# Fitting a nanobody to an RTX toxin-activating lysine-acyltransferase

How does a binder hold a surface where charged side chains sit among hydrophobic ones and exposed backbone? Covering it displaces water, so buried polar groups need new partners. The surface here belongs to an RTX toxin-activating lysine-acyltransferase from Paracoccaceae, possibly one domain of it. All structures and binding effects come from computational prediction, and none is measured.

Target sequence: MNNPAKTPIDPEFPSPEKLRAYGDFVFLALRSPHHRQMNMTGLEQAFDAPISLGQFRIFRFDDIPRGLFTWAYLGPEAEHRLVGGQSLRPQDWRSGEHLWLIDLIAPYPGLIRGMSRWIMQKGNFAKRDFYFRRVKDGDKTRRILHVDLDHPTKKARMLSNRDFPG

Starting nanobody: QVQLVESGGGLVQSGDSLRLSCTASGRPLSLFVMGWYRQAPGKRRELVADITRRDEAIYADSVKGRFTISRDNTKDTVYLQMNSLKPEDTAVYYCNAREYGKTERYWGKGTQVTVSS

Modelled complex:
């Protein structure tokens, strides 16, 4: 019986690419009033899975990171926890089929508009639709939005916690 | 782009083992974060296991300790070893691929796993 060999990745030997991504994330996080308040455990919980999975995009100007966002593919239980204000666990980031924009770090004036325009253009971030939540005081959900890029006139609609019962 | 073909499903009894395979063609497996998902009737498709390009494995809680994901880039194949199968594991199992840094996901057609009590 032939079992293919498994080569485990030792967390004590990160790739240079993983280290660079952490550097870019932390550089931007330190310039964000919300993100700079997070402790190291919180930063790990927010950054490690999207970096490992490659579920992020960094916007650079003159080779310097100026903005980033992360995304996940959530199942119903993960959606329920997220809208309730809980952090995603590593297994949550690909737990289901719904595409969610999770975090956005854009500490420079005017960049949020450019990043939002890029995200809203069909085919850049999403082919058809995605979800995101707007937060207040860091982690409290203020609004939940579903964007349907195929809708002819009203691309975004507001949702409530009741749409995510788990 | 990339085509994924699953194999190894079947009908087994509770406590048995199965090994699923998923072979990629069109592009090298090494470019992708790979995963196994399953869908039981009337339910949404859910994660079973992920494996990164660096062989970091992530499991759904319901399968930890029983299932093992692995990959062999020289054969362009990802595997799911399923031990101690339960009737609750009955589902269509789908192979999934996503290129690092991209949002588009590619799916196989699925393979049925049925676990009788």
């Amino acid at each position: 019986m032939n079992n293919p060999a498994k080569t485990p990745i030792d967390p004590e030997f990160p790739s240079p690419e993983k280290l660079r991504a952490y550097g870019d994330f932390v550089f931007l996080a330190l310039r964000s009033p919300h993100h700079r308040q997070m402790n190291m455990t919180g930063l790990e919980q927010a950054f490690d899975a999207p970096i490992s999975l490659g579920q992020f995009r960094i916007f650079r100007f003159d080779d310097i990171p100026r903005g980033l966002f992360t995304w996940a593919y959530l199942g119903p239980e993960a959606e329920h926890r997220l809208v309730g204000g809980q952090s995603l666990r590593p297994q949550d980031w690909r737990s289901g089929e719904h595409l969610w924009l999770i975090d956005l770090i854009a500490p420079y004036p005017g960049l949020i508009r450019g990043m939002s325009r890029w995200i809203m253009q069909k085919g850049n971030f999403a082919k058809r639709d995605f979800y995101f939540r707007r937060v207040k005081d860091g982690d409290k959900t203020r609004r939940i939005l579903h964007v349907d890029l195929d809708h002819p006139t009203k691309k975004a609609r507001m949702l409530s916690n009741r749409d995510f019962p788990g | 782009q990339v085509q994924l073909v699953e194999s190894g499903g079947g009908l087994v009894q509770s406590g048995d083992s199965l090994r699923l395979s998923c072979t990629a063609s069109g592009r090298p497996l090494s470019l992708f974060v790979m995963g196994w998902y399953r869908q039981a009737p009337g339910k949404r498709r859910e994660l079973v296991a992920d494996i990164t390009r660096r062989d970091e494995a992530i499991y759904a809680d319901s399968v930890k300790g029983r299932f093992t994901i692995s990959r062999d880039n020289t054969k362009d194949t990802v595997y799911l070893q399923m031990n101690s199968l339960k009737p609750e594991d009955t589902a269509v199992y789908y192979c999934n691929a996503r290129e690092y840094g991209k949002t588009e996901r590619y799916w196989g057609k699925g393979t049925q796993v049925t676990v009788s009590s």

Numbering is sequential along each chain. Each step mutates the reference, the best design so far, which is initially the starting nanobody.

## Step 1: E56V, Y59E

Incorporating E56V and Y59E in CDR2 is predicted to reduce affinity greatly. In the reference, binder Glu56 packs against target Ile9 and forms a salt bridge with target Lys18, while binder Tyr59 grazes target Gln91. Valine cannot make that bridge, a possible cause, but the variant has no reliable placement to inspect. The reference stays.

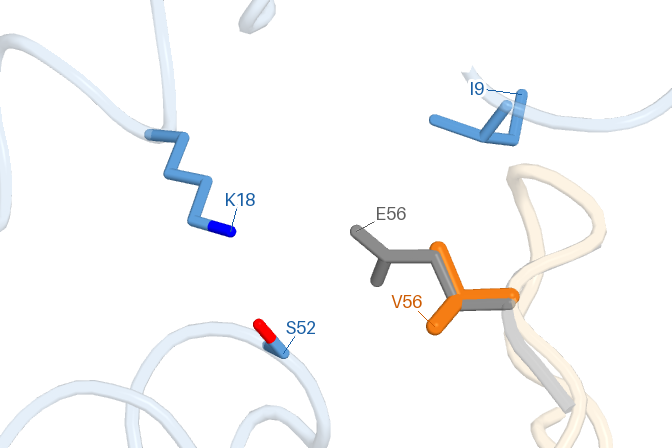
E56V overlaid on the reference pose near target Ile9, Lys18 and Ser52, with the old side chain gray, the new one orange and target residues blue. Only one of the repeated predictions is pictured each time, with dashes for its possible hydrogen bonds; the text counts only contacts that most of the models share.

## Step 2: T52L, Y59N, Y100E

The combination T52L, Y59N and Y100E is likely a setback for predicted binding. Tyr100, in the binder's CDR3, lies against target Leu53, Gly54 and Phe56 and hydrogen-bonds to the backbone of target Ile51. Glutamate keeps only the Gly54 contact, suggesting that a carboxylate suits this largely nonpolar patch poorly.

In CDR2, Leu52 only brushes the target and Asn59 makes no lasting contact. The pose shifts, and binder Asp61 loses its salt bridge to target Arg89. The variant is dropped.

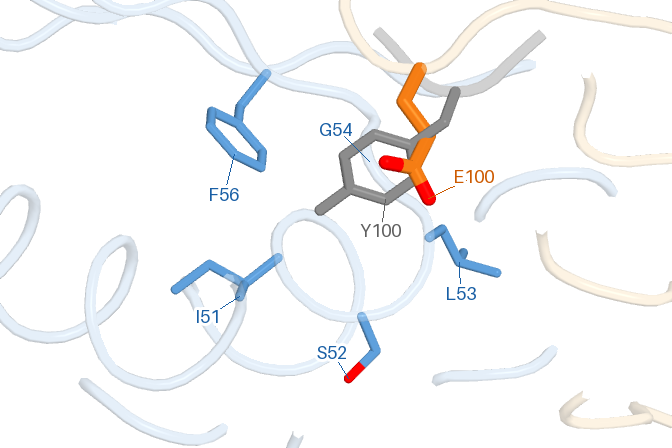
Y100E beside target Ile51, Ser52, Leu53, Gly54 and Phe56.

## Step 3: E56D, R105K

Consider E56D and R105K. Relative to the reference, predicted affinity is much lower. Arg105, in the binder's CDR3, packs against target Tyr73 and hydrogen-bonds to the backbone of target Gly96.

Both mutations preserve charge, but aspartate has less reach toward target Lys18, and lysine lacks arginine's flat guanidinium group. Either could matter, though the modelled complex is too uncertain to tell. Neither is kept.

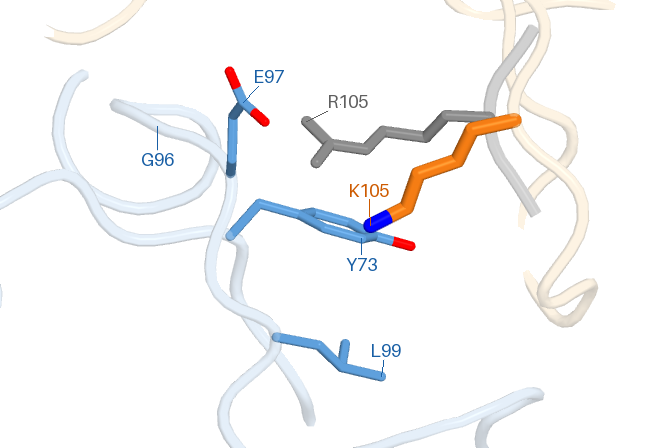
R105K overlaid on the reference pose near target Tyr73, Gly96, Glu97 and Leu99.

## Step 4: R98D, Y100K, R105F

Incorporating R98D, Y100K and R105F in CDR3 is expected to weaken binding sharply. Binder Arg98 hydrogen-bonds to target Gln55 and the backbone of target Leu53 and Gly54, although it sits near the like-charged target Arg94.

Aspartate cannot donate those bonds, Lys100 lacks a ring, and Phe105 has no side-chain donor for target Gly96. No dependable pose emerges to separate these effects, and the reference stands.

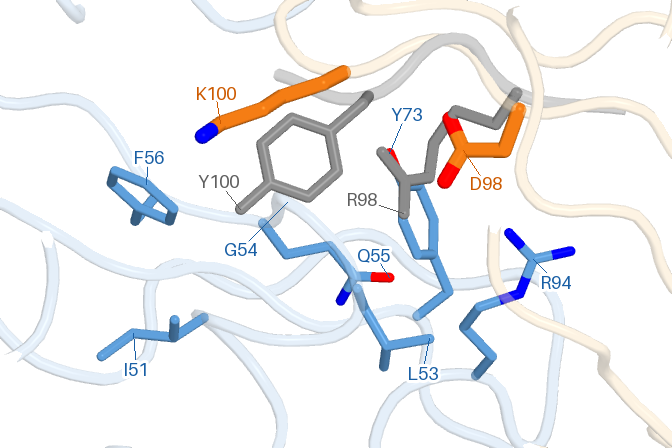
R98D and Y100K overlaid on the reference pose near target Ile51, Leu53, Gly54, Gln55, Phe56, Tyr73 and Arg94.

## Step 5: R54L, Y100F, R105Y

Together, R54L, Y100F and R105Y are likely a setback in computed affinity. Binder Leu54 keeps the old arginine's contact with target Ser15. Binder Phe100 packs much as tyrosine does but loses the hydrogen bond to target Ile51, hinting that a ring alone is insufficient.

Binder Tyr105 only skims target Tyr73 and loses the bond to target Gly96. The unchanged binder Arg98 also gives up its bonds to the target backbone. The set is discarded.

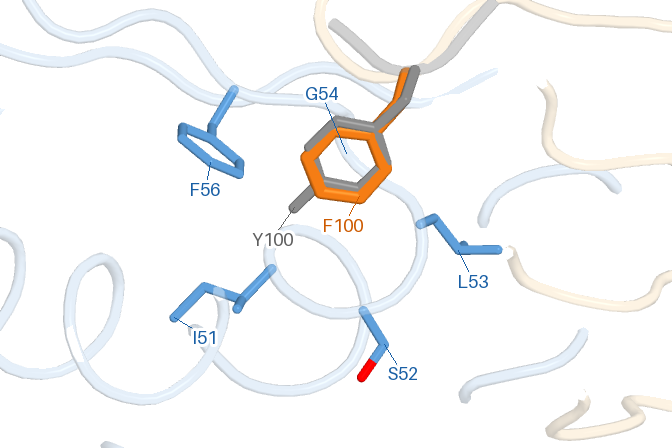
Y100F beside target Ile51, Ser52, Leu53, Gly54 and Phe56.

## Step 6: D55S, I58L

Consider D55S and I58L in CDR2. Modelled affinity falls far below that of the reference. Binder Asp55 and Ile58 rest on target Ile9 and Gln91 respectively, and neither replacement holds a contact.

The pose shifts, breaking the salt bridges from binder Asp50 to target Arg94 and from binder Glu56 to target Lys18. Isoleucine's branching may help seat the loop, but the pair is not tested separately. The reference is unchanged.

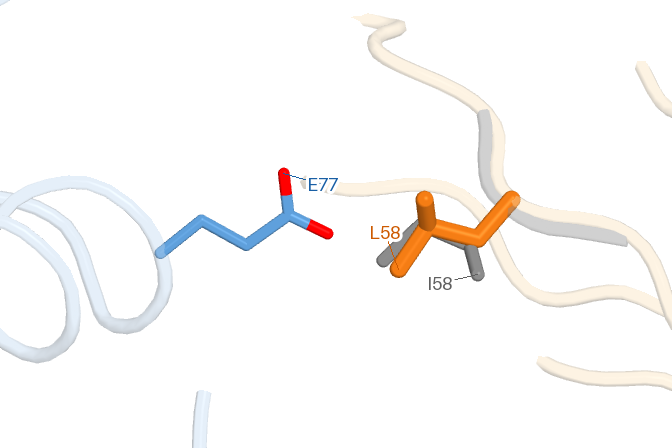
I58L near target Glu77, with the old binder overlaid on the new pose.

## Step 7: D55Y, R98K

Incorporating D55Y and R98K is predicted to reduce affinity steeply. Tyrosine adds bulk where binder Asp55 meets target Ile9. Binder Lys98 keeps a positive charge near target Arg94 but probably cannot reproduce arginine's spread of hydrogen bonds. The variant cannot be positioned with confidence, so these remain conjectures, and it is set aside.

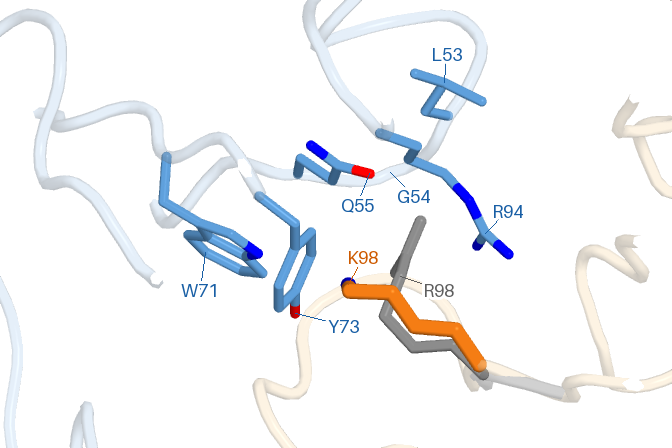
R98K overlaid on the reference pose near target Leu53, Gly54, Gln55, Trp71, Tyr73 and Arg94.

## Step 8: G35N, G101Y, E104V

The trio G35N, G101Y and E104V is likely a major setback for modelled binding. Binder Gly35, in CDR1, lightly touches target Arg94, and binder Gly101 bonds backbone to backbone with target Gly54. Side chains may crowd either spot. Valine also removes the charge that pairs binder Glu104 with target Lys127. No trustworthy complex is available to check this, and the reference holds.

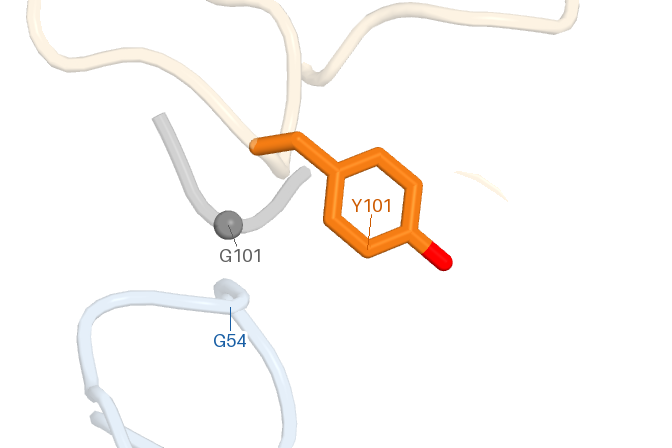
G101Y overlaid on the reference pose beside target Gly54.

## Step 9: D50T, D55P, R105N

Consider D50T, D55P and R105N. Relative to the reference, expected affinity is greatly lowered. Binder Thr50 cannot replace aspartate's salt bridge to target Arg94, Pro55 constrains the CDR2 backbone near target Ile9, and Asn105 may fall short of target Tyr73 and Gly96. The binding mode is unresolved, leaving the cause open. None is carried forward.

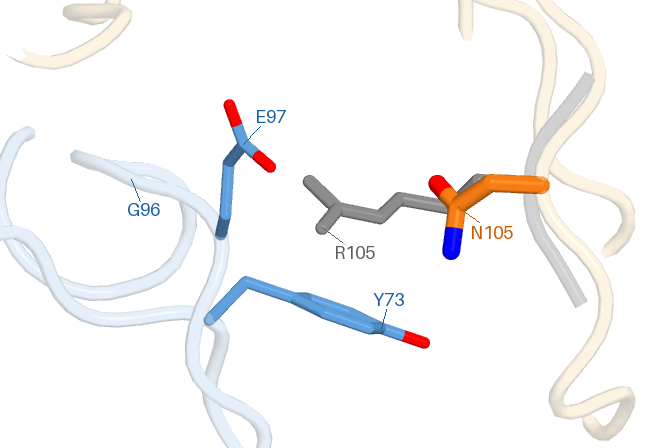
R105N overlaid on the reference pose near target Tyr73, Gly96 and Glu97.

## Step 10: T52D, R98S

Incorporating T52D and R98S is predicted to boost affinity. Binder Ser98 gives up arginine's contacts and instead hydrogen-bonds to target Arg94. Trading a like charge for a neutral partner may help, although charge relief is no guarantee: Asp98 offers it too, alongside other mutations, in step 4.

Binder Asp52 has no stable contact, where threonine brushed target Ser52 and Leu53. Elsewhere, binder Val33 gains packing against target Arg94, while binder Glu56 loses its bridge to target Lys18. The pair shares the credit, and this variant becomes the reference.

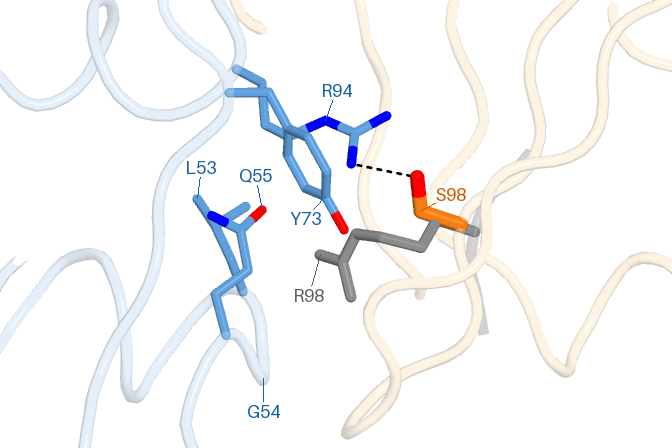
R98S beside target Leu53, Gly54, Gln55, Tyr73 and Arg94.

## Step 11: E56F, N96Q, K102F

The set E56F, N96Q and K102F is likely a large setback in predicted affinity. Binder Asn96 hydrogen-bonds to target Arg94, and the longer glutamine could misplace that amide. Binder Glu56 now only grazes target Ile9, as binder Lys102 does target Gly54, Trp71 and Tyr73. The prediction is too unsettled to show where the new rings go. The step 10 reference remains.

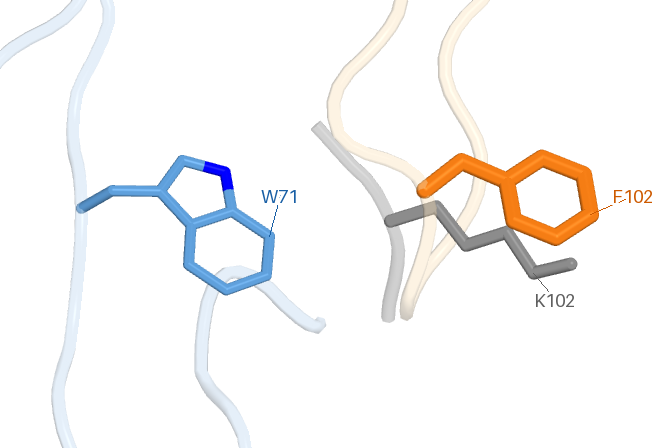
K102F overlaid on the reference pose beside target Trp71.

## Step 12: R54D, D55G, Y100W

Consider R54D, D55G and Y100W. Relative to the reference, computed affinity is raised. Binder Trp100 packs against target Glu17, Lys18, Gly54 and Phe56 and hydrogen-bonds to the backbone of target Ile51 and Ser52. A broad ring with a hydrogen-bond donor seems to suit this patch, consistent with the poorer Glu100, Lys100 and Phe100 variants.

Binder Arg54 leans on target Ile9 in the reference. Asp54 instead packs against target Pro14 and Ser15 and bonds to the backbone of target Asp10 and Ser15. Binder Gly55, replacing an aspartate with no lasting contact, brushes target Ile9 and Pro11 and may let the loop settle. All three enter the new reference, their individual contributions unknown.

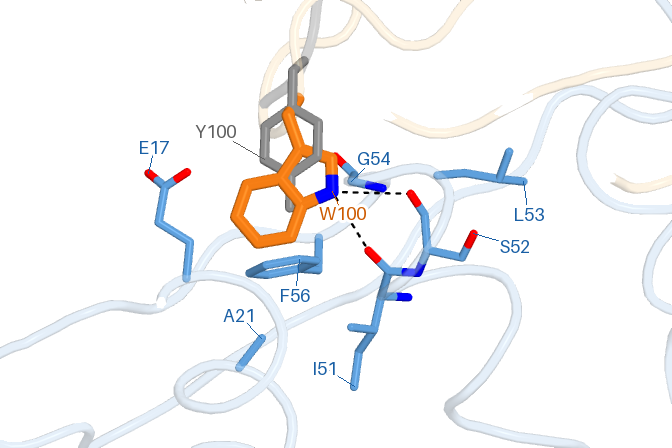
Y100W beside target Glu17, Ala21, Ile51, Ser52, Leu53, Gly54 and Phe56.

## Step 13: D50G, E104N, R105K

Incorporating D50G, E104N and R105K is expected to cut affinity severely. Binder Asp50, Glu104 and Arg105 form salt bridges with target Arg94, Lys127 and Glu97 respectively. The first two mutations remove the necessary charges, and the third changes the cation's shape. Lost charge pairing is a plausible cause, but no credible pose confirms it. The reference is retained.

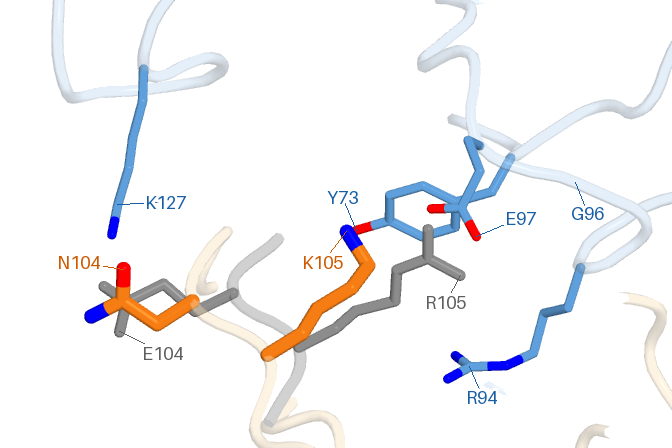
R105K and E104N overlaid on the reference pose near target Tyr73, Arg94, Gly96, Glu97 and Lys127.

## Step 14: D50A, T103I, E104Q

Combining D50A, T103I and E104Q is likely a severe setback for computed binding. Binder Thr103 packs against target Trp71 and Phe125 and hydrogen-bonds to target Tyr73 and the Phe125 backbone. Isoleucine lacks its hydroxyl, while binder Ala50 and Gln104 cannot form the old salt bridges.

The nanobody adopts a different pose, with Ile103 against target Tyr131 and Asp163, suggesting that these polar contacts help fix its orientation. The variant is dropped.

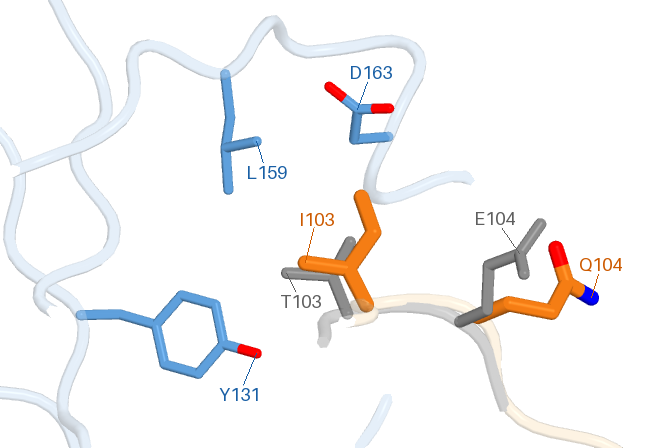
T103I and E104Q near target Tyr131, Leu159 and Asp163, with the old binder overlaid on the new pose.

## Step 15: D54N, N96P, T103Y

Consider D54N, N96P and T103Y. Predicted affinity is far lower than for the reference. Binder Tyr103 extends its packing to target Gly123, Asn124 and Ala126. However, binder Asn54 exchanges aspartate's hydrogen bonds for contact with target Ile9, and binder Pro96 loses the bond to target Arg94.

Binder Tyr37 also loses a bond to target Arg94, and binder Asp52 loses the bridge to target Lys18 that it makes in the reference. These losses may outweigh the added packing. The reference stays.

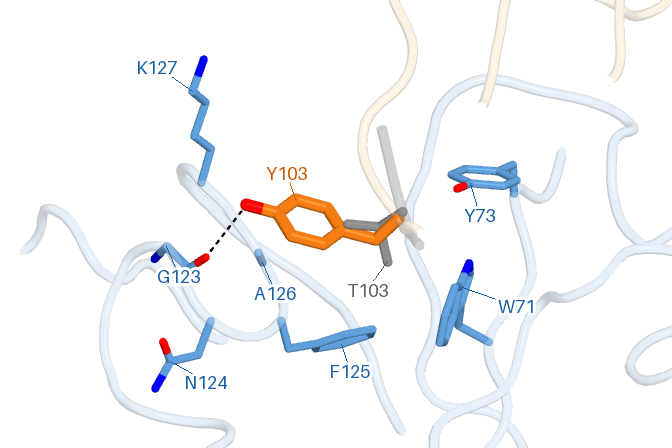
T103Y beside target Trp71, Tyr73, Gly123, Asn124, Phe125, Ala126 and Lys127.

## What this target wants from a binder

The best design comes from step 12 and carries T52D, R54D, D55G, R98S and Y100W. Its modelled interface is confident, and it is predicted to bind far better than the starting nanobody.

Final nanobody: QVQLVESGGGLVQSGDSLRLSCTASGRPLSLFVMGWYRQAPGKRRELVADIDRDGEAIYADSVKGRFTISRDNTKDTVYLQMNSLKPEDTAVYYCNASEWGKTERYWGKGTQVTVSS

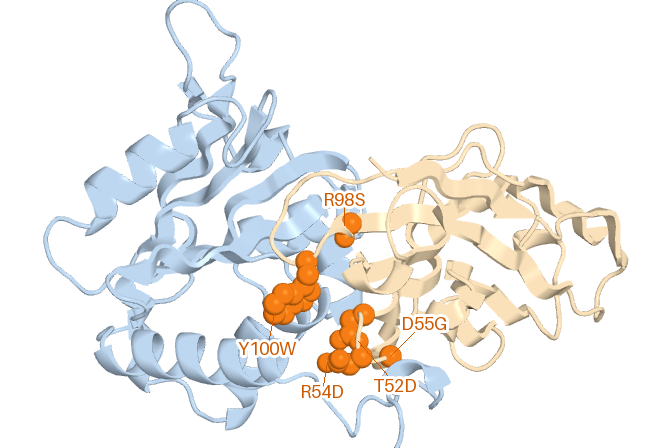
The whole final complex, with the target pale blue, the binder pale orange and the side chains that differ from the start as orange spheres.

The predictions favor surrounding target Arg94 with an acid at binder position 50 and neutral hydrogen-bonding partners: Tyr37, Asn96 and Ser98. At binder position 100 they favor a large aromatic donor that covers target Gly54 and Phe56 while bonding to nearby backbone. Binder Gly101 and Thr103 secure further backbone bonds, Asp54 meets the target's N-terminal segment with Gly55 beside it, and Val33 and Ile58 supply nonpolar contact with target Leu53.

Complementary charges complete the modelled interface. Binder Asp52, Asp61 and Glu104 pair with target Lys18, Arg89 and Lys127, while binder Arg53 meets target Glu17, and binder Arg45 and Arg105 meet target Glu97.

The predictions argue against neutralizing binder Asp50 or Glu104, replacing Asn96 or Arg105, putting a charge at position 100, or adding bulk at the expense of hydrogen bonds. Because every step combines mutations, each of these preferences remains an inference.